The target is a response regulator transcription factor from the Terrabacteria group.

Target sequence: MMPQVFPELTDREREILNLIAQGYNNSDIAHRLVLSLKTVANHVSNIFSKLQVADRAQAIIRAREAGLGKE

Starting nanobody, numbered sequentially along its chain: QVQLVESGGGLVQAGGSLRLACIASGRTSSIPLMAWFRQAPGKEREFVAAIEISTGSTYYGESVKGRFTISRDNAKNTVYLQMNRLKPEDTAVYFCAAVTKDWWDSDGERYNFFWGQGTQVTVSS

This is the structural model for those sequences.
């Protein structure tokens, strides 16, 4: 059994981070997950805080480092 | 669009050094971050290093920390990977990557991840 990547994230946050790593913006994520834009923005903010990253580009690299962002 | 061209790969003895270069062309003003990844035969791509283009801040994978150095030359739109104290375990195809930013509204900027063609690094014992 492989360890869970980013154990500090919830399952929903990890799902959203995987989409961020694929390059989806918040509107695309909201549509794909059937969430409001505000809900996605709140999740993204929490993800960045928990990962201690300053921006989306850093989040993308951190996620890809861990093996996320694959189709 | 951004195009990435790697150079500097080759065969080197364990303990040796190599310097990789990645030249970005196209819309380089929209690249906040460039990175190196590597892929050994039968393994998944592994993060090696990244650099923020505007600030020069750097990030390293644990297996290369202290041995590899990423740097930039913004005048040449080039990032480098200086690889010192090379080990056979560093043998891989090294890929340059760029995170680019499409123009969007304030809430939903789209980011793209571009790969170079890769350059082979082989470290013999």
């Amino acid at each position: 059994m492989m360890p869970q990547v980013f154990p500090e994230l919830t399952d929903r946050e990890r799902e959203i981070l995987n989409l961020i790593a694929q390059g989806y913006n918040n509107s695309d994520i909201a549509h794909r997950l059937v969430l409001s834009l505000k809900t996605v923005a709140n999740h993204v903010s929490n993800i960045f805080s928990k990962l201690q990253v300053a921006d989306r580009a850093q989040a993308i690299i951190r996620a890809r480092e861990a093996g996320l962002g694959k189709e | 669009q951004v195009q990435l061209v790697e150079s500097g790969g080759g065969l080197v003895q364990a303990g040796g050094s190599l310097r990789l270069a990645c030249i970005a062309s196209g819309r380089t003003s929209s690249i906040p971050l460039m990175a190196w990844f590597r892929q050994a035969p039968g393994k998944e791509r592994e993060f090696v290093a990244a650099i923020e283009i505007s600030t020069g801040s750097t990030y390293y994978g644990e297996s290369v920390k202290g041995r590899f150095t990423i740097s930039r030359d913004n005048a040449k739109n080039t990032v480098y990977l200086q690889m010192n104290r090379l080990k056979p375990e560093d043998t891989a195809v090294y890929f340059c990557a760029a995170v680019t930013k499409d123009w969007w509204d304030s809430d939903g900027e789209r980011y793209n991840f571009f790969w170079g063609q890769g350059t082979q690094v082989t470290v013999s014992s």

All structures here are computed, and the effects on binding are predictions that no experiment has tested.

The first candidate carries V99I and Y111Q in CDR3, a pairing predicted to be damaging. In the parent sequence, V99 rests on target A57, I60 and I61, and Y111 lies against target R56 and I60. The candidate cannot be placed reliably on the target, so its contacts are unknown, but trading an aromatic ring for a polar amide plausibly costs nonpolar packing.

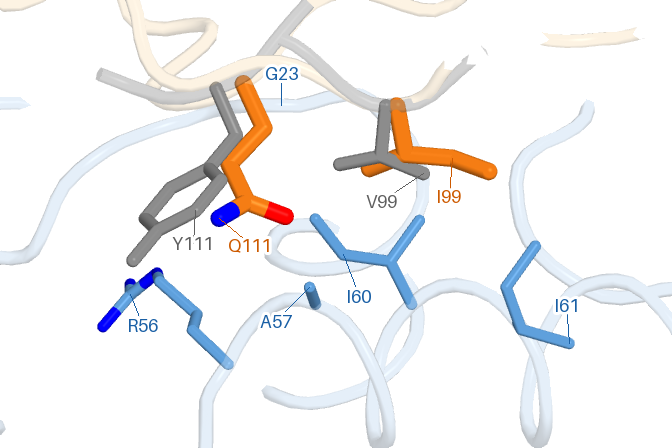
Y111Q and V99I on the parent pose near target G23, R56, A57, I60 and I61, with old side chains gray, new ones orange and target residues blue. Throughout, dashed lines are the polar contacts of just the one model drawn; the discussion ignores those that don't recur across predictions.

Combining L33I in CDR1 with R110V and Y111R in CDR3 is also predicted to be damaging. The parent's L33 covers target A57, Q58 and I61, while its R110 only grazes target G23 and N25. No dependable pose emerges. One possible cause is that R111 would bring a positive charge to where the tyrosine meets target R56.

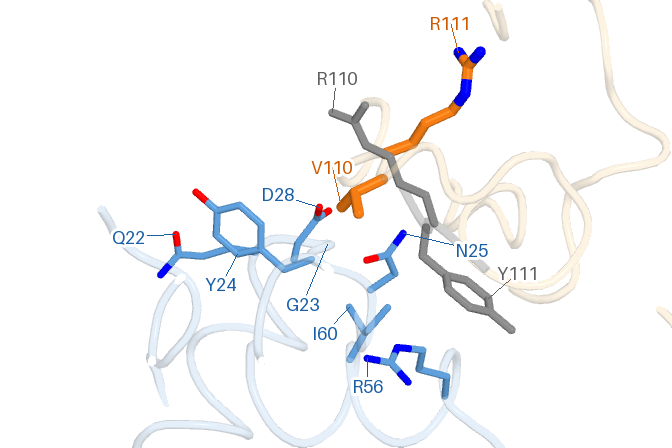
Y111R and R110V on the parent pose, with target G23, N25, D28, R56 and I60.

E52L in CDR2 and G108L in CDR3 together have a damaging predicted effect. Binder E52 sits near the like-charged target D55 but hydrogen bonds to target Q58, and G108 has no stable contact. Leucine at 52 would remove both the repulsion and the bond, a trade that cannot be weighed because the new pose is uncertain.

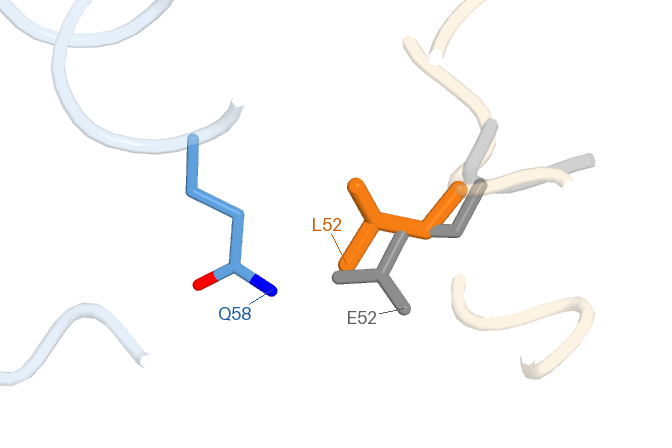
E52L on the parent pose, beside target Q58.

The CDR3 substitutions E109D and Y111F are predicted to be damaging. Binder E109 only brushes target N25, and phenylalanine preserves the ring that meets target R56 and I60. Even so, the candidate finds no convincing placement, and the parent's contacts do not explain why.

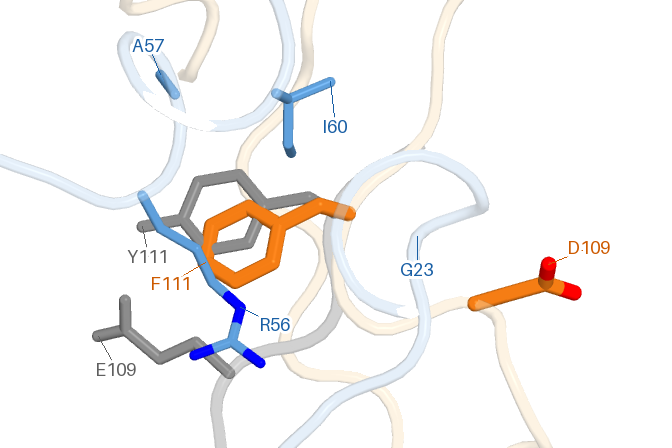
Y111F and E109D on the parent pose, with target G23, R56, A57 and I60.

For W104Y with F113R, both in CDR3, the prediction is again damaging. Binder W104 hardly reaches target N25, whereas F113 lies against target I60, I61 and R64. Arginine would probably be a poor neighbor for isoleucines and another arginine, though there is no reliable pose to confirm this.

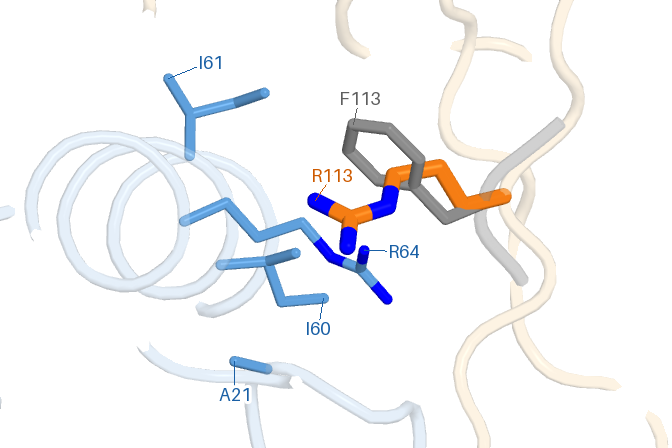
F113R on the parent pose, among target A21, I60, I61 and R64.

L33V in CDR1 with Y59R in CDR2 is predicted to be strongly advantageous. The smaller V33 keeps target A57 and I61 but releases Q58. Binder Y59 hydrogen bonds to that same glutamine, whereas R59 forms a salt bridge with target E65 and lies along target R62 despite their like charges. The new ion pair is a plausible source of the gain, although the valine's share cannot be separated. This candidate becomes the parent sequence.

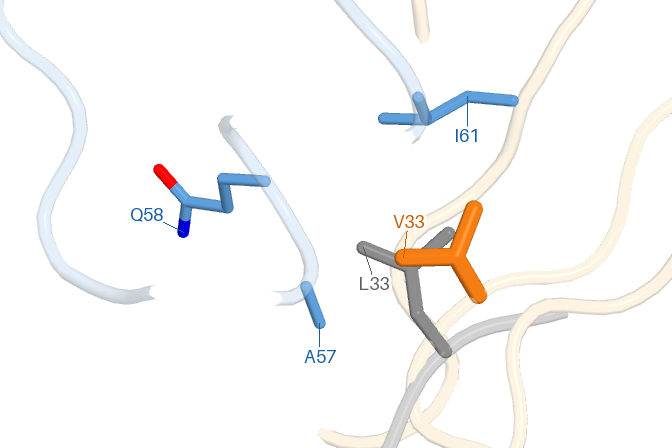
L33V beside target A57, Q58 and I61.

P32A and V33I in CDR1, joined by G108D in CDR3, are predicted to be damaging. I33 restores contact with target Q58, and D108 adds a hydrogen bond to target N25. However, A32 only skims target A57, on which the proline rests, and that loss may outweigh the additions.

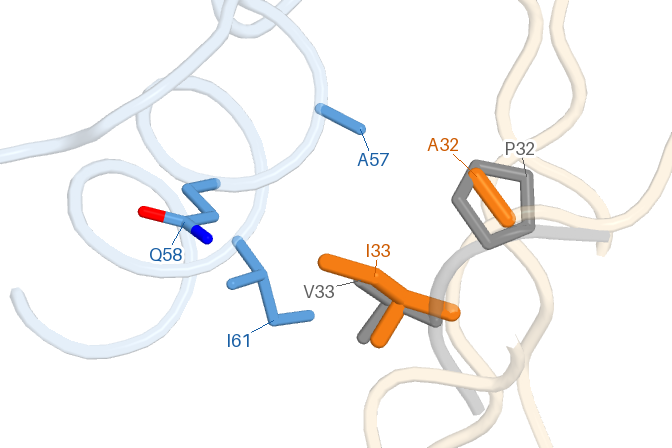
V33I and P32A beside target A57, Q58 and I61.

A candidate with E52F and G108D is expected to be damaging as well. F52 exchanges the glutamate's hydrogen bond for packing against target Q58 and I61. D108 hydrogen bonds to the backbone of target N26 and S27 and to the S27 side chain. Elsewhere, binder F47 and A50 gain target I61, while binder F37 loses it and V33 leaves target A57. With so much gained, the contacts do not readily explain the result.

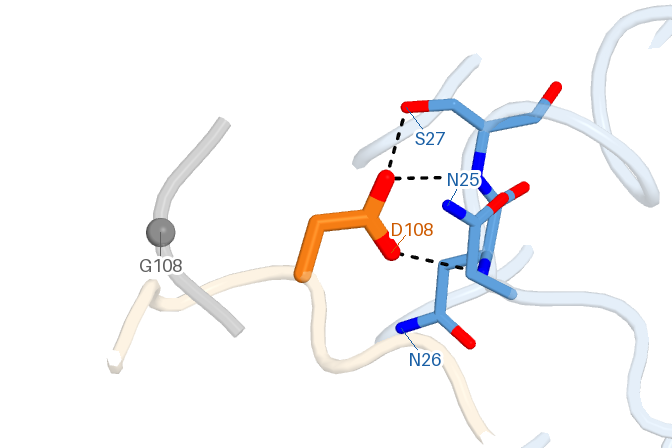
G108D with target N25, N26 and S27, the parent binder laid onto the new pose.

The combination of R59Y, Y111K and F113Y is predicted to be severely damaging. No trustworthy pose is found, but restoring tyrosine at 59 necessarily removes the salt bridge to target E65. K111 would also put a positive charge in place of the ring covering target R56, A57 and I60, and Y113 would add a hydroxyl near target R64. Any of these may contribute.

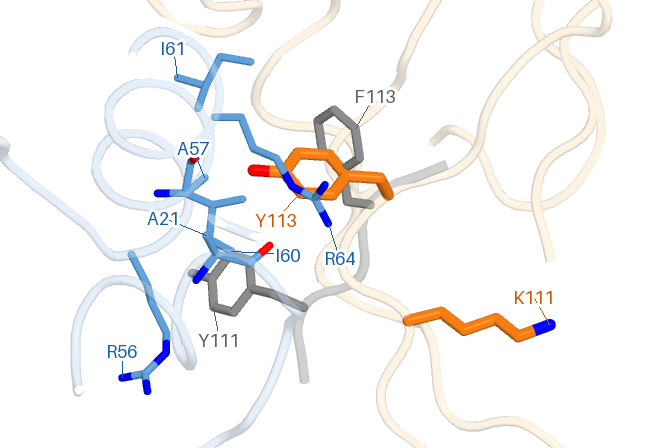
F113Y and Y111K on the parent pose, with target R56, A57, I60, I61 and R64.

A50V in CDR2, together with D107E and F113L in CDR3, gives a strongly damaging prediction. V50 presses on target I61, which the alanine only grazes, and E107 newly reaches target N26 and the backbone of S27. L113 keeps target R64 and adds I60, while binder F37 loses target I61. The contacts offer no clear cause, though a flat aromatic ring may suit target R64 better than a branched chain does.

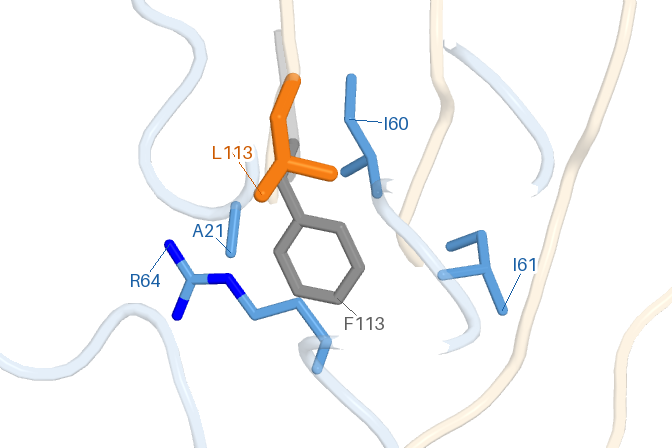
F113L among target A21, I60, I61 and R64.

Pairing V33I with E52F is predicted to be advantageous. I33 holds target A57 and I61 as valine does. F52 gives up the hydrogen bond to target Q58, removes a negative charge near target D55, and spreads over target A57, Q58 and I61. The pose shifts, bringing binder F47 and A50 onto target I61 and taking binder P32 and V99 off target A57. Both substitutions also occur in earlier damaging candidates, so their value appears to depend on what accompanies them. Both now enter the parent sequence.

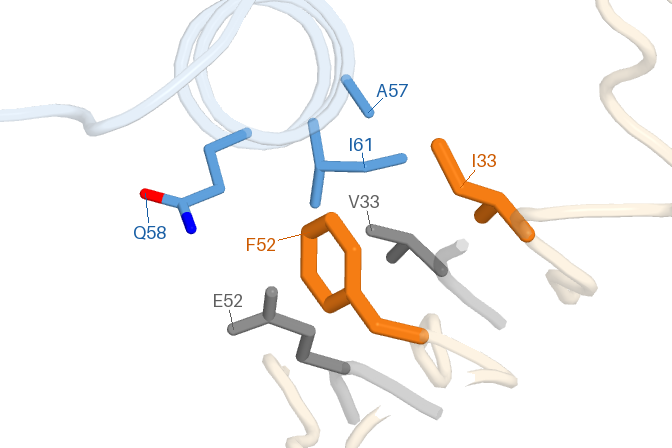
E52F and V33I beside target A57, Q58 and I61.

R59V in CDR2 and D105Y in CDR3 are jointly predicted to be damaging. V59 still touches target I61 but loses the arginine's packing on target R62 and its salt bridge to E65. Y105 scarcely meets target N25, to which the aspartate hydrogen bonds. Either polar loss could account for the decline.

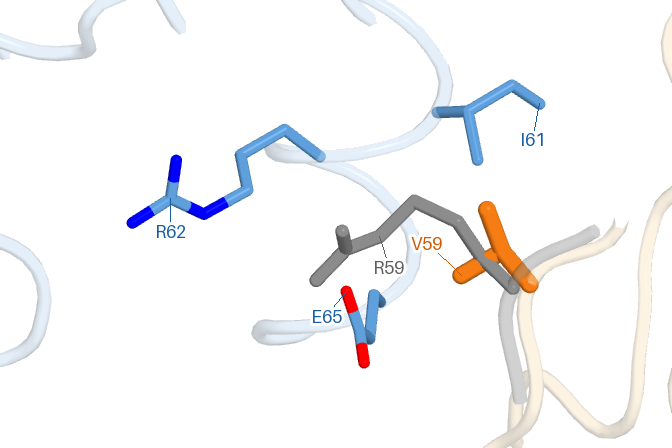
R59V beside target I61, R62 and E65.

With G108A and F113T in CDR3, the predicted effect is severely damaging. The parent's G108 lies at the fringe of target N25, and its F113 leans on target R64. The candidate has no reliable pose. Threonine may be too small to stand in for the ring, and alanine may restrict a loop that glycine leaves flexible.

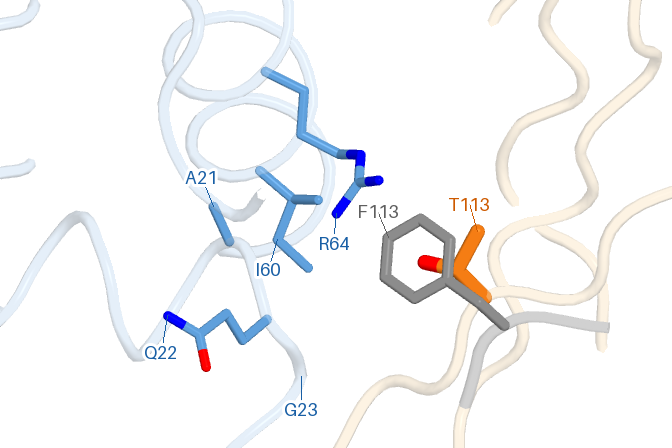
F113T with target A21, Q22, G23, I60 and R64.

The CDR3 substitutions K101P, G108D and E109I are predicted to be advantageous. D108 settles against the target loop, hydrogen bonding to N25 through its own backbone and also bonding to the backbone of N26 and S27 and the S27 hydroxyl. A short carboxylate is well suited to such clustered donors. I109 gives up the glutamate's packing and backbone hydrogen bond with target R56, and position 101 has no lasting contact before or after. Since G108D also appears in damaging candidates, its benefit may depend on the surrounding sequence or the shifted pose. All three substitutions pass into the parent sequence.

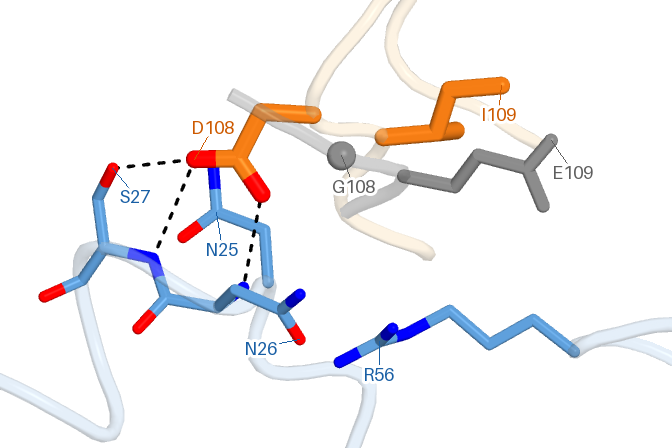
G108D and E109I with target N25, N26, S27 and R56.

A50T in CDR2 with R110Q in CDR3 is predicted to be strongly damaging. T50 keeps target I61 and adds a hydrogen bond to target E65. Q110 bonds to the backbone of target G23 but forfeits the arginine's salt bridge with target D28 and its packing on N25. Binder F47 also parts from target I61 and R64, although F37 and V99 gain contacts. The lost ion pair and the rearranged packing are both plausible causes.

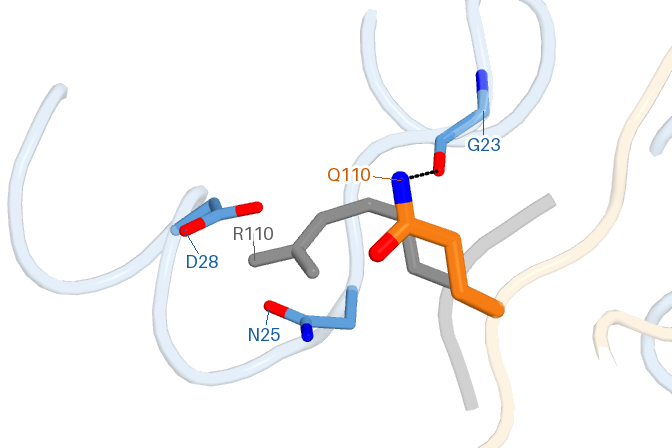
R110Q beside target G23, N25 and D28.

In CDR2, F52Y with R59H yields a severely damaging prediction. Y52 retains only target Q58, losing A57 and I61, perhaps because its hydroxyl fits poorly on that nonpolar surface. H59 replaces the salt bridge to target E65 with a hydrogen bond and no longer lies against target I61 and R62.

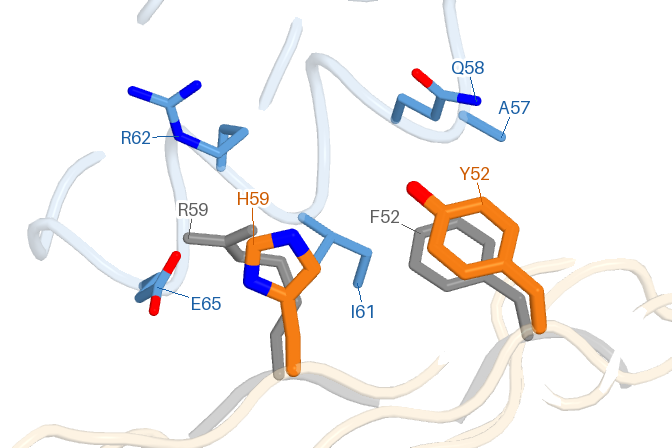
R59H and F52Y with target A57, Q58, I61, R62 and E65.

F52S, I109R and Y111F together are predicted to be strongly damaging. F111 reproduces the tyrosine's contacts, and R109, like the isoleucine, only skims target N25 and R56. S52 loses all of the ring's packing on target A57, Q58 and I61, while binder F37 and F47 lose target R64 and binder R59 loses target I61. The serine is the likeliest cause, though it is not tested alone.

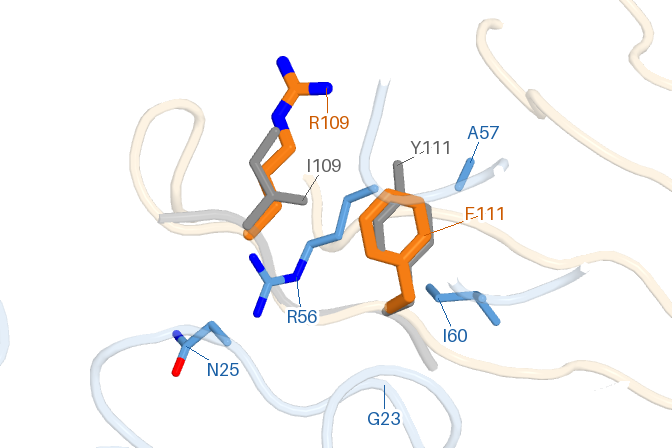
Y111F and I109R with target G23, N25, R56, A57 and I60.

The best design overall carries L33I, E52F, Y59R, K101P, G108D and E109I. Relative to the starting nanobody, this set is predicted to be strongly advantageous, and its interface is modeled with confidence.

Final sequence: QVQLVESGGGLVQAGGSLRLACIASGRTSSIPIMAWFRQAPGKEREFVAAIFISTGSTRYGESVKGRFTISRDNAKNTVYLQMNRLKPEDTAVYFCAAVTPDWWDSDDIRYNFFWGQGTQVTVSS

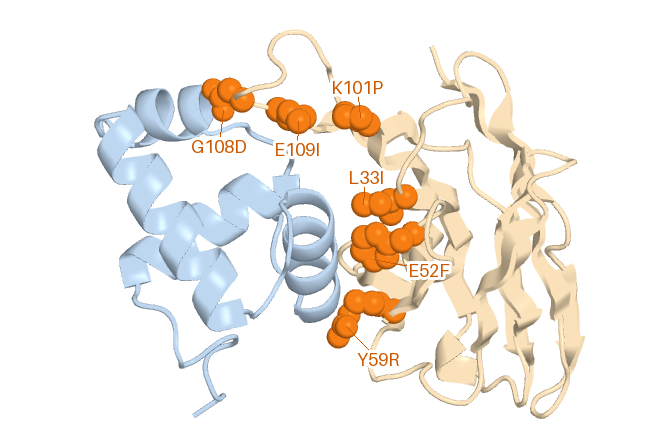
The final complex, with the target pale blue, the binder pale orange and side chains that differ from the start as orange spheres.

The predictions favor a binder that covers the target's helical patch of A57, Q58, I60 and I61 with nonpolar side chains: a branched aliphatic residue at 33, a small alanine at 50, phenylalanine at 52 and an aromatic ring at 111. Binder F113 and the framework residues F37 and F47 extend this cover to target R64. Around the patch, the models favor complementary charges, pairing binder R59 with target E65, binder R110 with target D28 and binder E44 with target K70. In the company of P101 and I109, they also favor aspartate at 108 against the target's N25 to S27 loop.

The predictions argue against replacing Y111 or F113, removing the arginine at 59 or 110, enlarging A50, or exchanging F52 for a residue bearing a hydroxyl. Each of these preferences is inferred from substitutions made in combination. Added contacts alone are a poor guide, since several candidates gain hydrogen bonds and are still predicted to bind less well.